A binder for this site on Competence protein J (ComJ) from Luteibacter faced a mixed chemical problem. Aromatic and aliphatic side chains lay among charged residues and loops with accessible backbone groups, so nonpolar surface had to be covered without leaving its polar neighbours stripped of water and unpaired.

Target sequence: MREIFSIDVSHRQLAVFSPDLENPFNVWTDEAFRVGYSWRPESCSFASDEDGAHQVDVIVDDAFPEPAQDAVRSIEVLLDISSIAELEVASISESRVLPLRAGRYRVRSEYIPAATVALPRFVLALAPLLKPAH

Starting minibinder, 87 residues: GAEERAMAEIQRLAAEANRGFEENPPDVEKAREVRDEYVGRIEEVVRNNPLSQYNLELTSAMVFELHLMAAVVELREKRRRGARGES

Backbone model:
Amino acid sequence: MREIFSIDVSHRQLAVFSPDLENPFNVWTDEAFRVGYSWRPESCSFASDEDGAHQVDVIVDDAFPEPAQDAVRSIEVLLDISSIAELEVASISESRVLPLRAGRYRVRSEYIPAATVALPRFVLALAPLLKPAH
Amino acid sequence: GAEERAMAEIQRLAAEANRGFEENPPDVEKAREVRDEYVGRIEEVVRNNPLSQYNLELTSAMVFELHLMAAVVELREKRRRGARGES
Repeated sequence: MREIFSIDVSHRQLAVFSPDLENPFNVWTDEAFRVGYSWRPESCSFASDEDGAHQVDVIVDDAFPEPAQDAVRSIEVLLDISSIAELEVASISESRVLPLRAGRYRVRSEYIPAATVALPRFVLALAPLLKPAH
Repeated sequence: GAEERAMAEIQRLAAEANRGFEENPPDVEKAREVRDEYVGRIEEVVRNNPLSQYNLELTSAMVFELHLMAAVVELREKRRRGARGES
């Protein structure tokens, strides 16, 4: 699956979680702010460098695609998708809900700053966490 | 110093709001009230205490979470009413 859309970012954050999560509220410590994300197993907030319209590219595959050459941040977390089987990508003002099979995922968030004729971007790659071989 | 105490208070307010949401998940009206109360109290601390640019941006990240909580509760209620056919 690949979905590309635009989200208007404010307070320099983009959040990802399952839509049925009762409290997506993450804690921002000094450490989280320095590394550019605040994380727990069910919800992650990723920092941007600016407010305003961002392109978001969501890529779901068994493996991560090639890294974006222009990314200034690359963050990898584990994220749990609930049995509702949906991913929400949200700012304060808007969100997009995408179908995503329930389970645990490796998530790579790459941030690409604005260019002369290009919006700043998040590239969110999601790959299912494979069960270890026995 | 004063800036360190201001940041400690802002962190305390954000943690108190988060704890309240975890313990008693709010409906839409309550979520808006909690957001407005805690954003207002955080903004008062910022008005009364000069903060570095770094700490202003950290504070903004904490404020994001309060706004997101209220927005998510609103969206969830909208979806629930849509599924039941309510107008």

All structures and binding outcomes described here were computed predictions, and none was measured.

In the starting model, helix 3 of the binder supplied most of the interface, running from target R12 and F33, past W28 and I92, to F17 and E88. Helix 1 lay against target N23, F25 and W28. A script chose the mutations, and each candidate was built on the running best and compared with it.

## Candidate 1: Q11→R

Binder Q11, in helix 1, formed a hydrogen bond to the backbone of target W28. For Q11→R, predicted binding to the target was higher. The arginine kept that bond and added a salt bridge to target D30, a charge pairing that plausibly helped in this version of the binder. The mutation was carried forward.

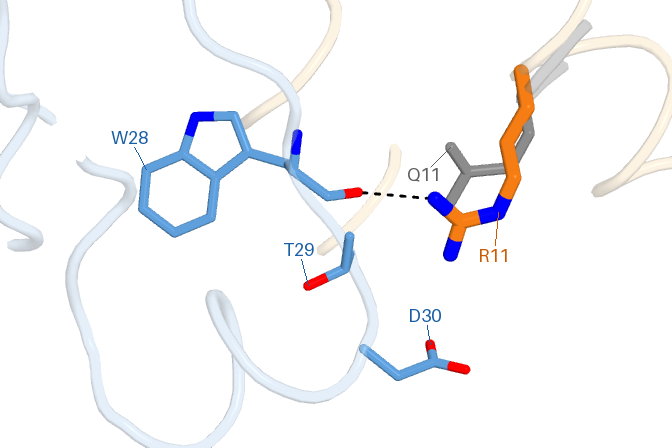
Q11→R beside target W28, T29 and D30, with the old side chain in gray, the new one in orange and target residues in blue. These views use one predicted model apiece and draw its polar contacts as dashes; a bond that most other predictions lack is treated as absent in the text.

## Candidate 2: E65→S

Binder E65, in helix 3, rested against target F25, N26 and W28, and hydrogen-bonded to W28, S45 and the N26 backbone. When E65→S was introduced into the running best, modelled binding declined sharply. Serine retained only the backbone bond. It was probably too short to replace a carboxylate that had reached several polar partners at once.

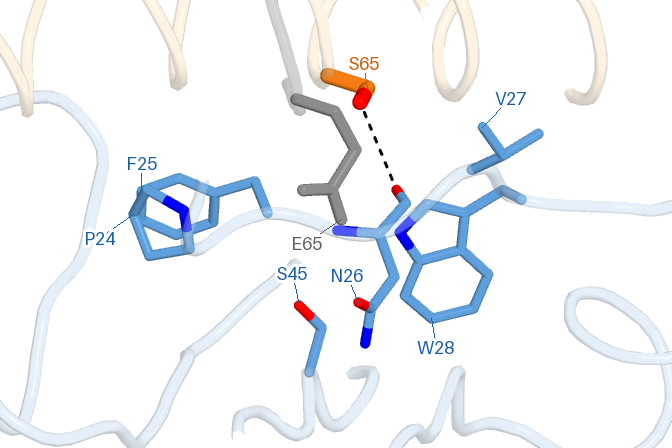
E65→S with target F25, N26, W28 and S45.

## Candidate 3: N18→F

N18→F replaced a helix 1 residue that hydrogen-bonded to target N23 and contacted target F25. Relative to the running best, predicted affinity was greatly lowered. Phenylalanine still met F25 but could not bond to N23, suggesting that the small polar amide offered something an aromatic ring could not.

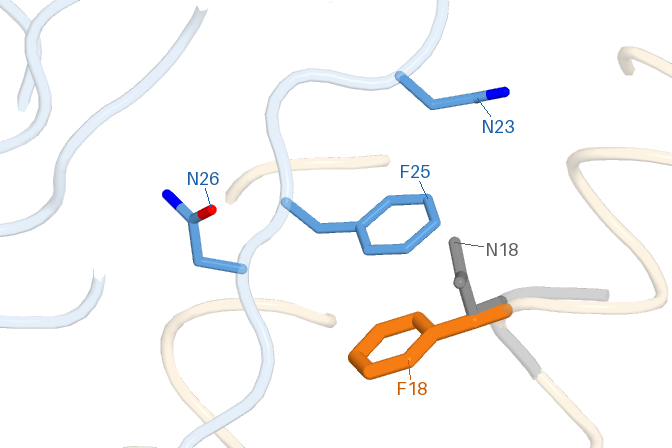
N18→F near target N23, F25 and N26.

## Candidate 4: R76→M

Binder R76, late in helix 3, donated hydrogen bonds to the backbone of target P19, L21 and E22. R76→M was expected to weaken the complex considerably. Methionine only grazed target E22, and binder R79 lost its bond to target S95. The likely cause was the removal of the guanidinium group, which is well suited to pairing with loop carbonyls.

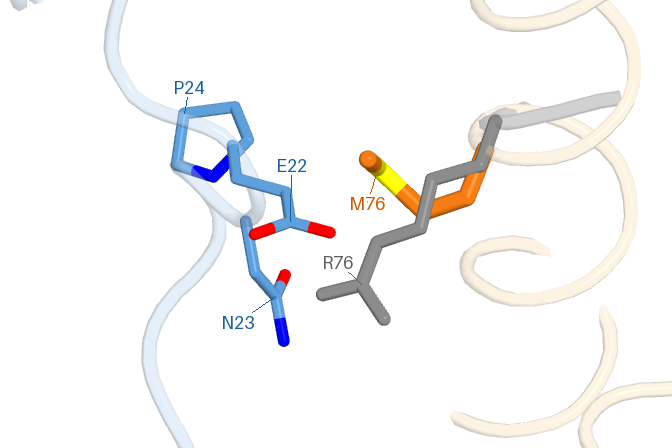
R76→M with target E22, N23 and P24, the old binder superimposed on the new pose.

## Candidate 5: L58→W

Binder L58, in helix 3, sat against the rings of target W28 and F33. With L58→W, computed binding weakened markedly. Tryptophan kept both contacts and bonded to the W28 backbone, while binder R11 and Y54 lost their backbone bonds to target W28 and D30, respectively. The bulky indole may have crowded its neighbours, despite some added packing elsewhere.

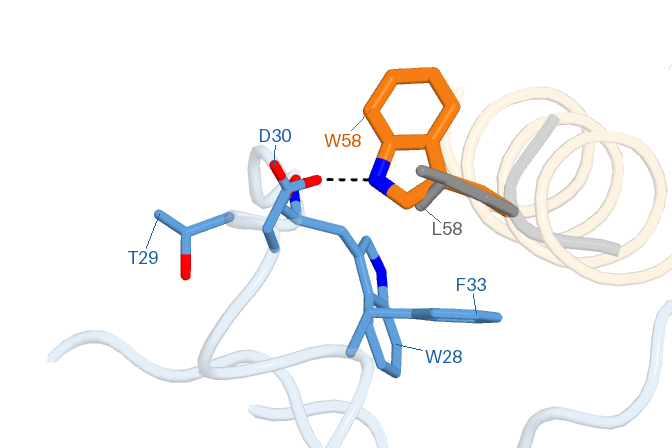
L58→W among target W28, T29, D30 and F33.

## Candidate 6: R76→L

This mutation put a branched hydrocarbon in place of the binder arginine that bonded to the backbone of target P19, L21 and E22. For R76→L, predicted binding was much lower. The variant could not be placed reliably on the target, so its contacts remained uncertain. Like methionine, leucine has no side-chain hydrogen-bond donor, which may account for both results.

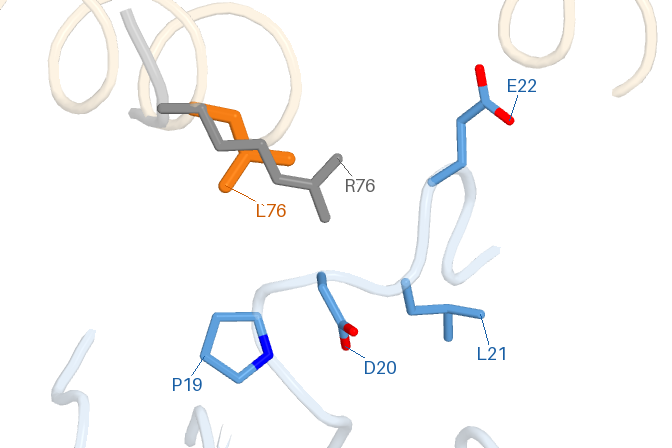
R76→L with target P19, D20, L21 and E22, the variant superimposed on the earlier design's pose.

## Candidate 7: L58→S

Here a small polar residue replaced the binder leucine lying against target W28 and F33. When L58→S was introduced, modelled binding declined steeply. Serine touched only F33, and the hydrogen bonds from binder R11 to the target W28 backbone and from binder R79 to target S95 disappeared. A hydroxyl was probably a poor match for this aromatic surface.

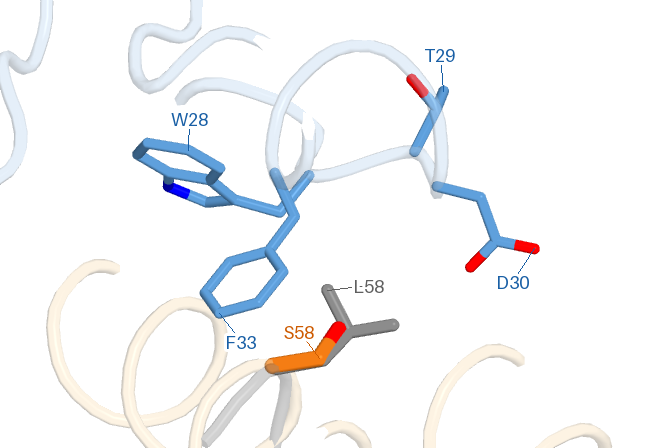
L58→S beside target W28, D30 and F33.

## Candidate 8: L58→K

L58→K placed a positive charge where the binder's leucine had met target W28 and F33. Relative to the running best, computed affinity was substantially lowered. Lysine contacted target D30 and F33 and formed a salt bridge with D30, while binder R11 lost both its own bridge and its backbone bond. The new ion pair thus seemed merely to replace an existing one, at the cost of putting charge beside a nonpolar patch.

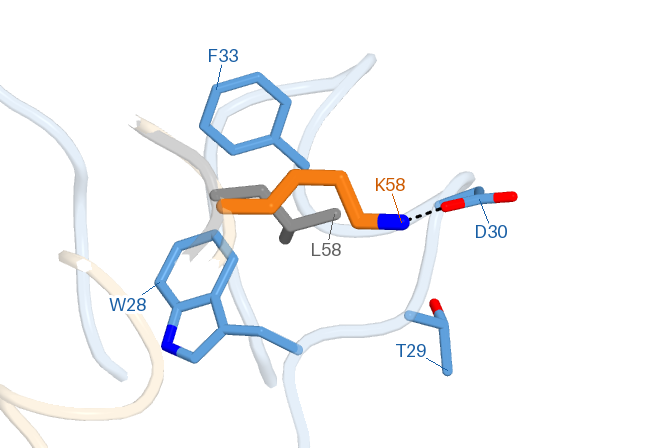
L58→K near target W28, D30 and F33.

## Candidate 9: L58→F

Phenylalanine was next substituted for binder L58, the neighbour of target W28 and F33. L58→F was expected to weaken the complex. The ring spread across target W28, T29, D30 and F33, but binder R11 and Y54 lost their polar contacts with that segment. As with tryptophan, a rigid aromatic group appeared to disturb more than its extra packing repaid.

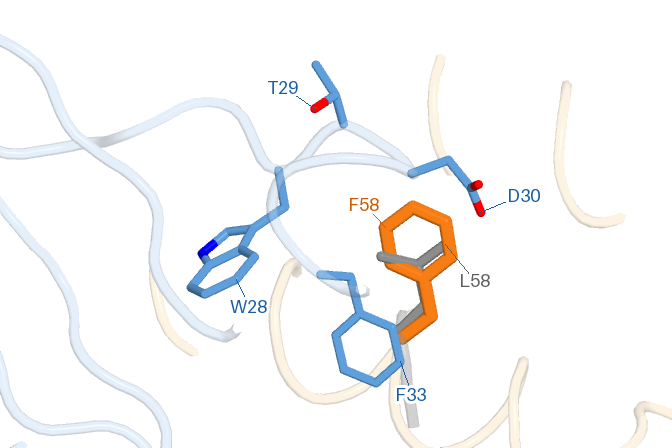
L58→F with target W28, T29, D30 and F33.

## Candidate 10: R11→L

Binder R11 bonded to the backbone of target W28 and paired with target D30. With R11→L, predicted binding weakened greatly. Leucine made only glancing contact with target V27 and W28, and binder Y54 and R79 also lost hydrogen bonds to the target. One reading was that this position, close to backbone groups and a carboxylate, suited a polar side chain better than a hydrocarbon.

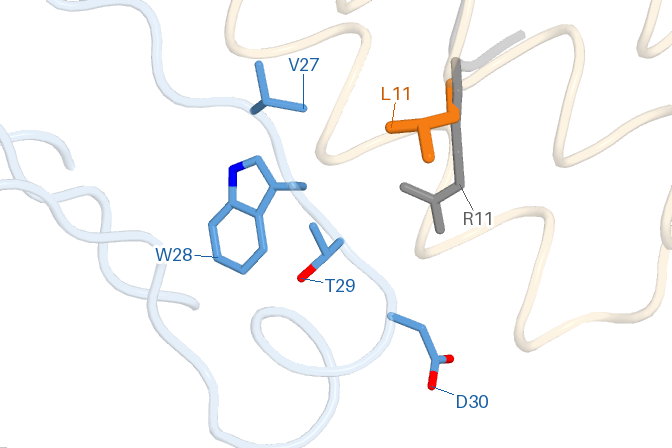
R11→L beside target V27, W28, T29 and D30.

## Candidate 11: L68→F

In the running best, L68 of helix 3 leaned on target P24. For L68→F, modelled binding was lower. The ring reached target A15 and F17 as well as P24, but binder F64 lost contact with A15 and binder V72 with F17. The larger residue may have competed for surface that its neighbours already covered.

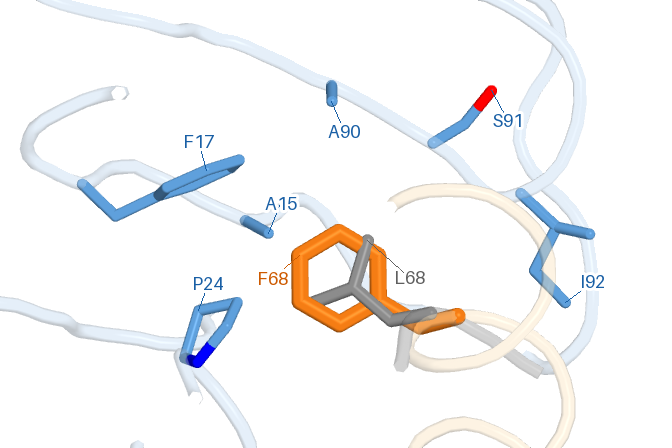
L68→F among target A15, F17, P24 and I92.

## Candidate 12: F64→H

Binder F64, in the middle of helix 3, nestled among target H11, Q13, A15 and I92. When F64→H was introduced into the running best, computed binding declined sharply. Histidine kept all these partners except A15, and binder V63 lost contact with target H11. The smaller, more polar ring probably filled the space less well and cost more to remove from water.

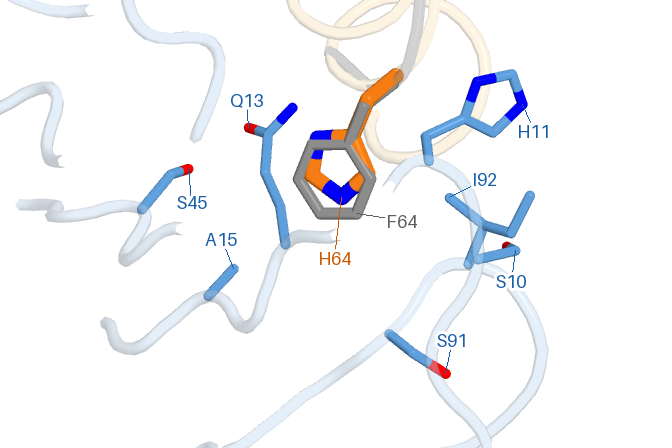
F64→H with target H11, Q13, A15 and I92.

## Candidate 13: L68→H

L68→H exchanged the binder leucine touching target P24 for an imidazole. Relative to the running best, predicted affinity was greatly lowered. Histidine contacted target A15, F17 and P24, just as phenylalanine had. Neither ring benefited from the wider reach, and the heavier penalty here may have reflected burial of polar nitrogens among nonpolar residues.

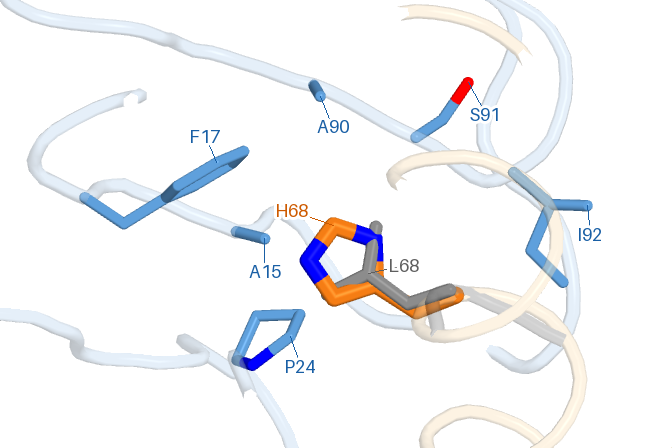
L68→H near target A15, F17, P24 and I92.

## Candidate 14: R79→I

Binder R79, toward the end of helix 3, formed a salt bridge with target E88 and a hydrogen bond with target S95. R79→I was expected to weaken the complex. Isoleucine made no persistent contact with the target, presumably because it had neither the length nor the charge to engage these strand residues.

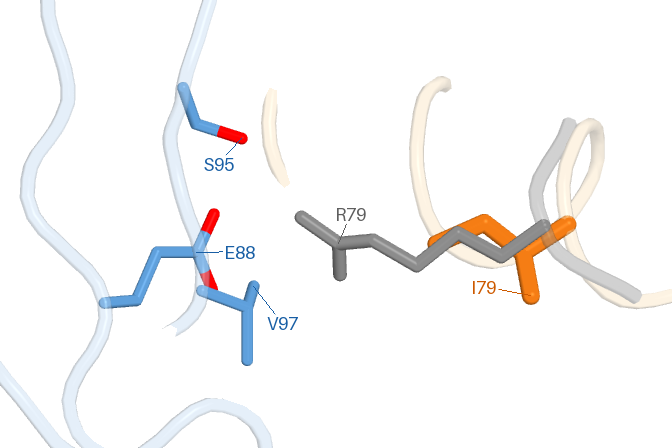
R79→I with target E88, S95 and V97.

## Candidate 15: L75→R

Binder L75, in helix 3, only brushed target S95. With L75→R, predicted binding improved. Arginine hydrogen-bonded to the backbone of target S91, I92 and E94 and lay along E94 and S95. Its length and donor groups probably turned a nearly idle position into an anchor on this loop. The mutation was carried forward, joining Q11→R in the running best.

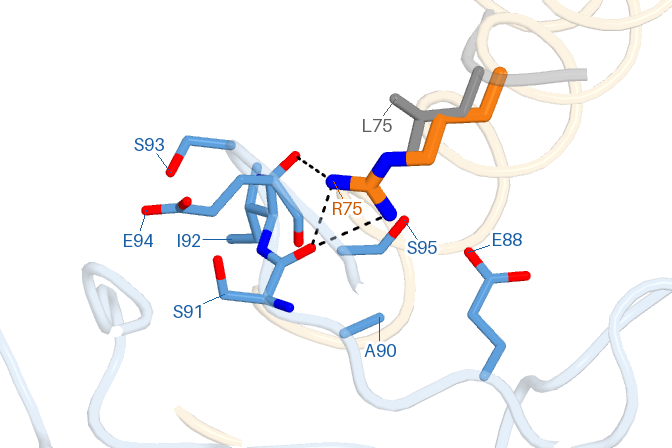
L75→R beside target S91, I92, E94 and S95.

## Candidate 16: E57→D

Binder E57, early in helix 3, formed a salt bridge with target R12 and contacted target F33. For E57→D, modelled binding was essentially steady. The shorter aspartate kept the F33 contact but lost the bridge, suggesting that this ion pair added little, as is common when water competes for the charges. The running best retained glutamate.

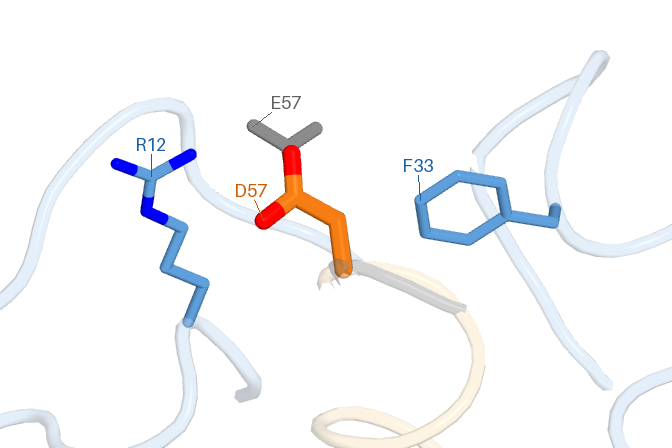
E57→D with target R12 and F33.

## Candidate 17: L58→V

A smaller aliphatic residue replaced binder L58, which still lay against target W28 and F33. When L58→V was introduced, computed binding held about steady, and the mutation was not kept. Valine touched only F33, as serine had, so losing the W28 contact was unlikely to explain serine's penalty alone. Nonpolar character seemed more important, although only valine was tested with binder R75 present.

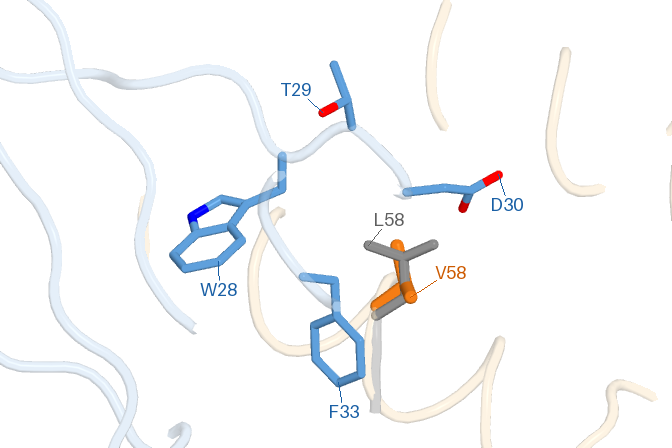
L58→V near target W28, D30 and F33.

## Candidate 18: R11→N

R11→N altered a binder residue whose remaining interaction in the running best was the salt bridge to target D30. Predicted affinity was neither appreciably raised nor lowered, and arginine stayed. Asparagine scarcely reached target W28 and formed no bridge, so that pairing appeared dispensable at this stage. The contacts did not explain why leucine had fared so much worse; asparagine's polarity or the added support of binder R75 may have mattered.

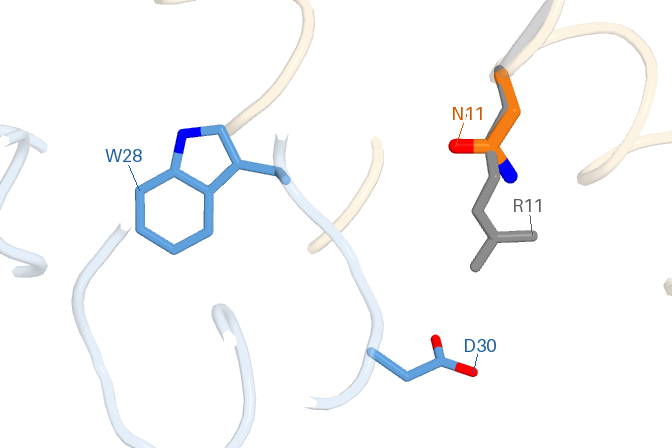
R11→N beside target W28 and D30.

## Candidate 19: L58→M

An unbranched side chain took the place of binder L58 against target W28 and F33. L58→M was expected to leave the strength of the complex about unchanged, and it was not adopted. Methionine contacted target D30 and F33. Like valine, it was probably tolerated because it offered nonpolar surface without the rigid bulk of a ring.

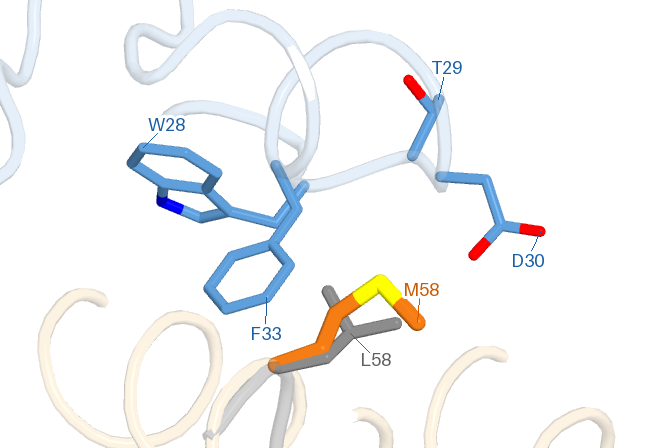
L58→M with target W28, T29, D30 and F33.

## The final design and the target's preferences

The overall best was candidate 15, carrying Q11→R/L75→R. It was predicted to bind far better than the starting design, and its interface was modelled with confidence.

Final sequence: GAEERAMAEIRRLAAEANRGFEENPPDVEKAREVRDEYVGRIEEVVRNNPLSQYNLELTSAMVFELHLMAAVVERREKRRRGARGES

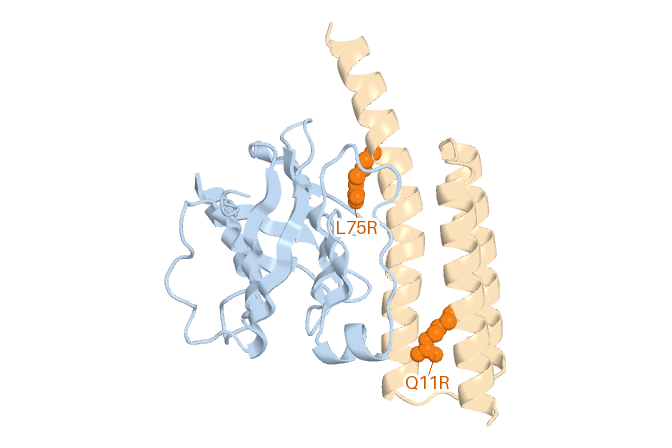
The final complex, with the target in pale blue, the binder in pale orange and the side chains of Q11→R/L75→R as orange spheres.

The predictions favored a binder whose helix 3 combined closely fitted nonpolar residues with long polar ones. Among the nonpolar positions, they preferred phenylalanine at 64, against target H11, Q13, A15 and I92, and leucine at 68, against target P24. Position 58, beside target F33, accepted leucine, valine or methionine. Glutamate was favored at binder position 65, where it reached target W28, S45 and the N26 backbone. Arginine was preferred at 75 and 76, each bonding to the backbone of a target loop, and at 79, opposite target E88 and S95.

On helix 1, the models favored asparagine at 18, paired with target N23, and a polar residue at 11. The salt bridges from binder positions 11 and 57 could each be given up in the final design with little predicted change. The changes to avoid were rings at 18, 58 or 68, serine or lysine at 58, histidine at 64, shortening 65 to serine, and nonpolar replacements at 11, 76 or 79. Touching more of the target did not by itself improve predicted binding, which appeared to depend more on matching each side chain's size and hydrogen-bonding ability to the surface it faced.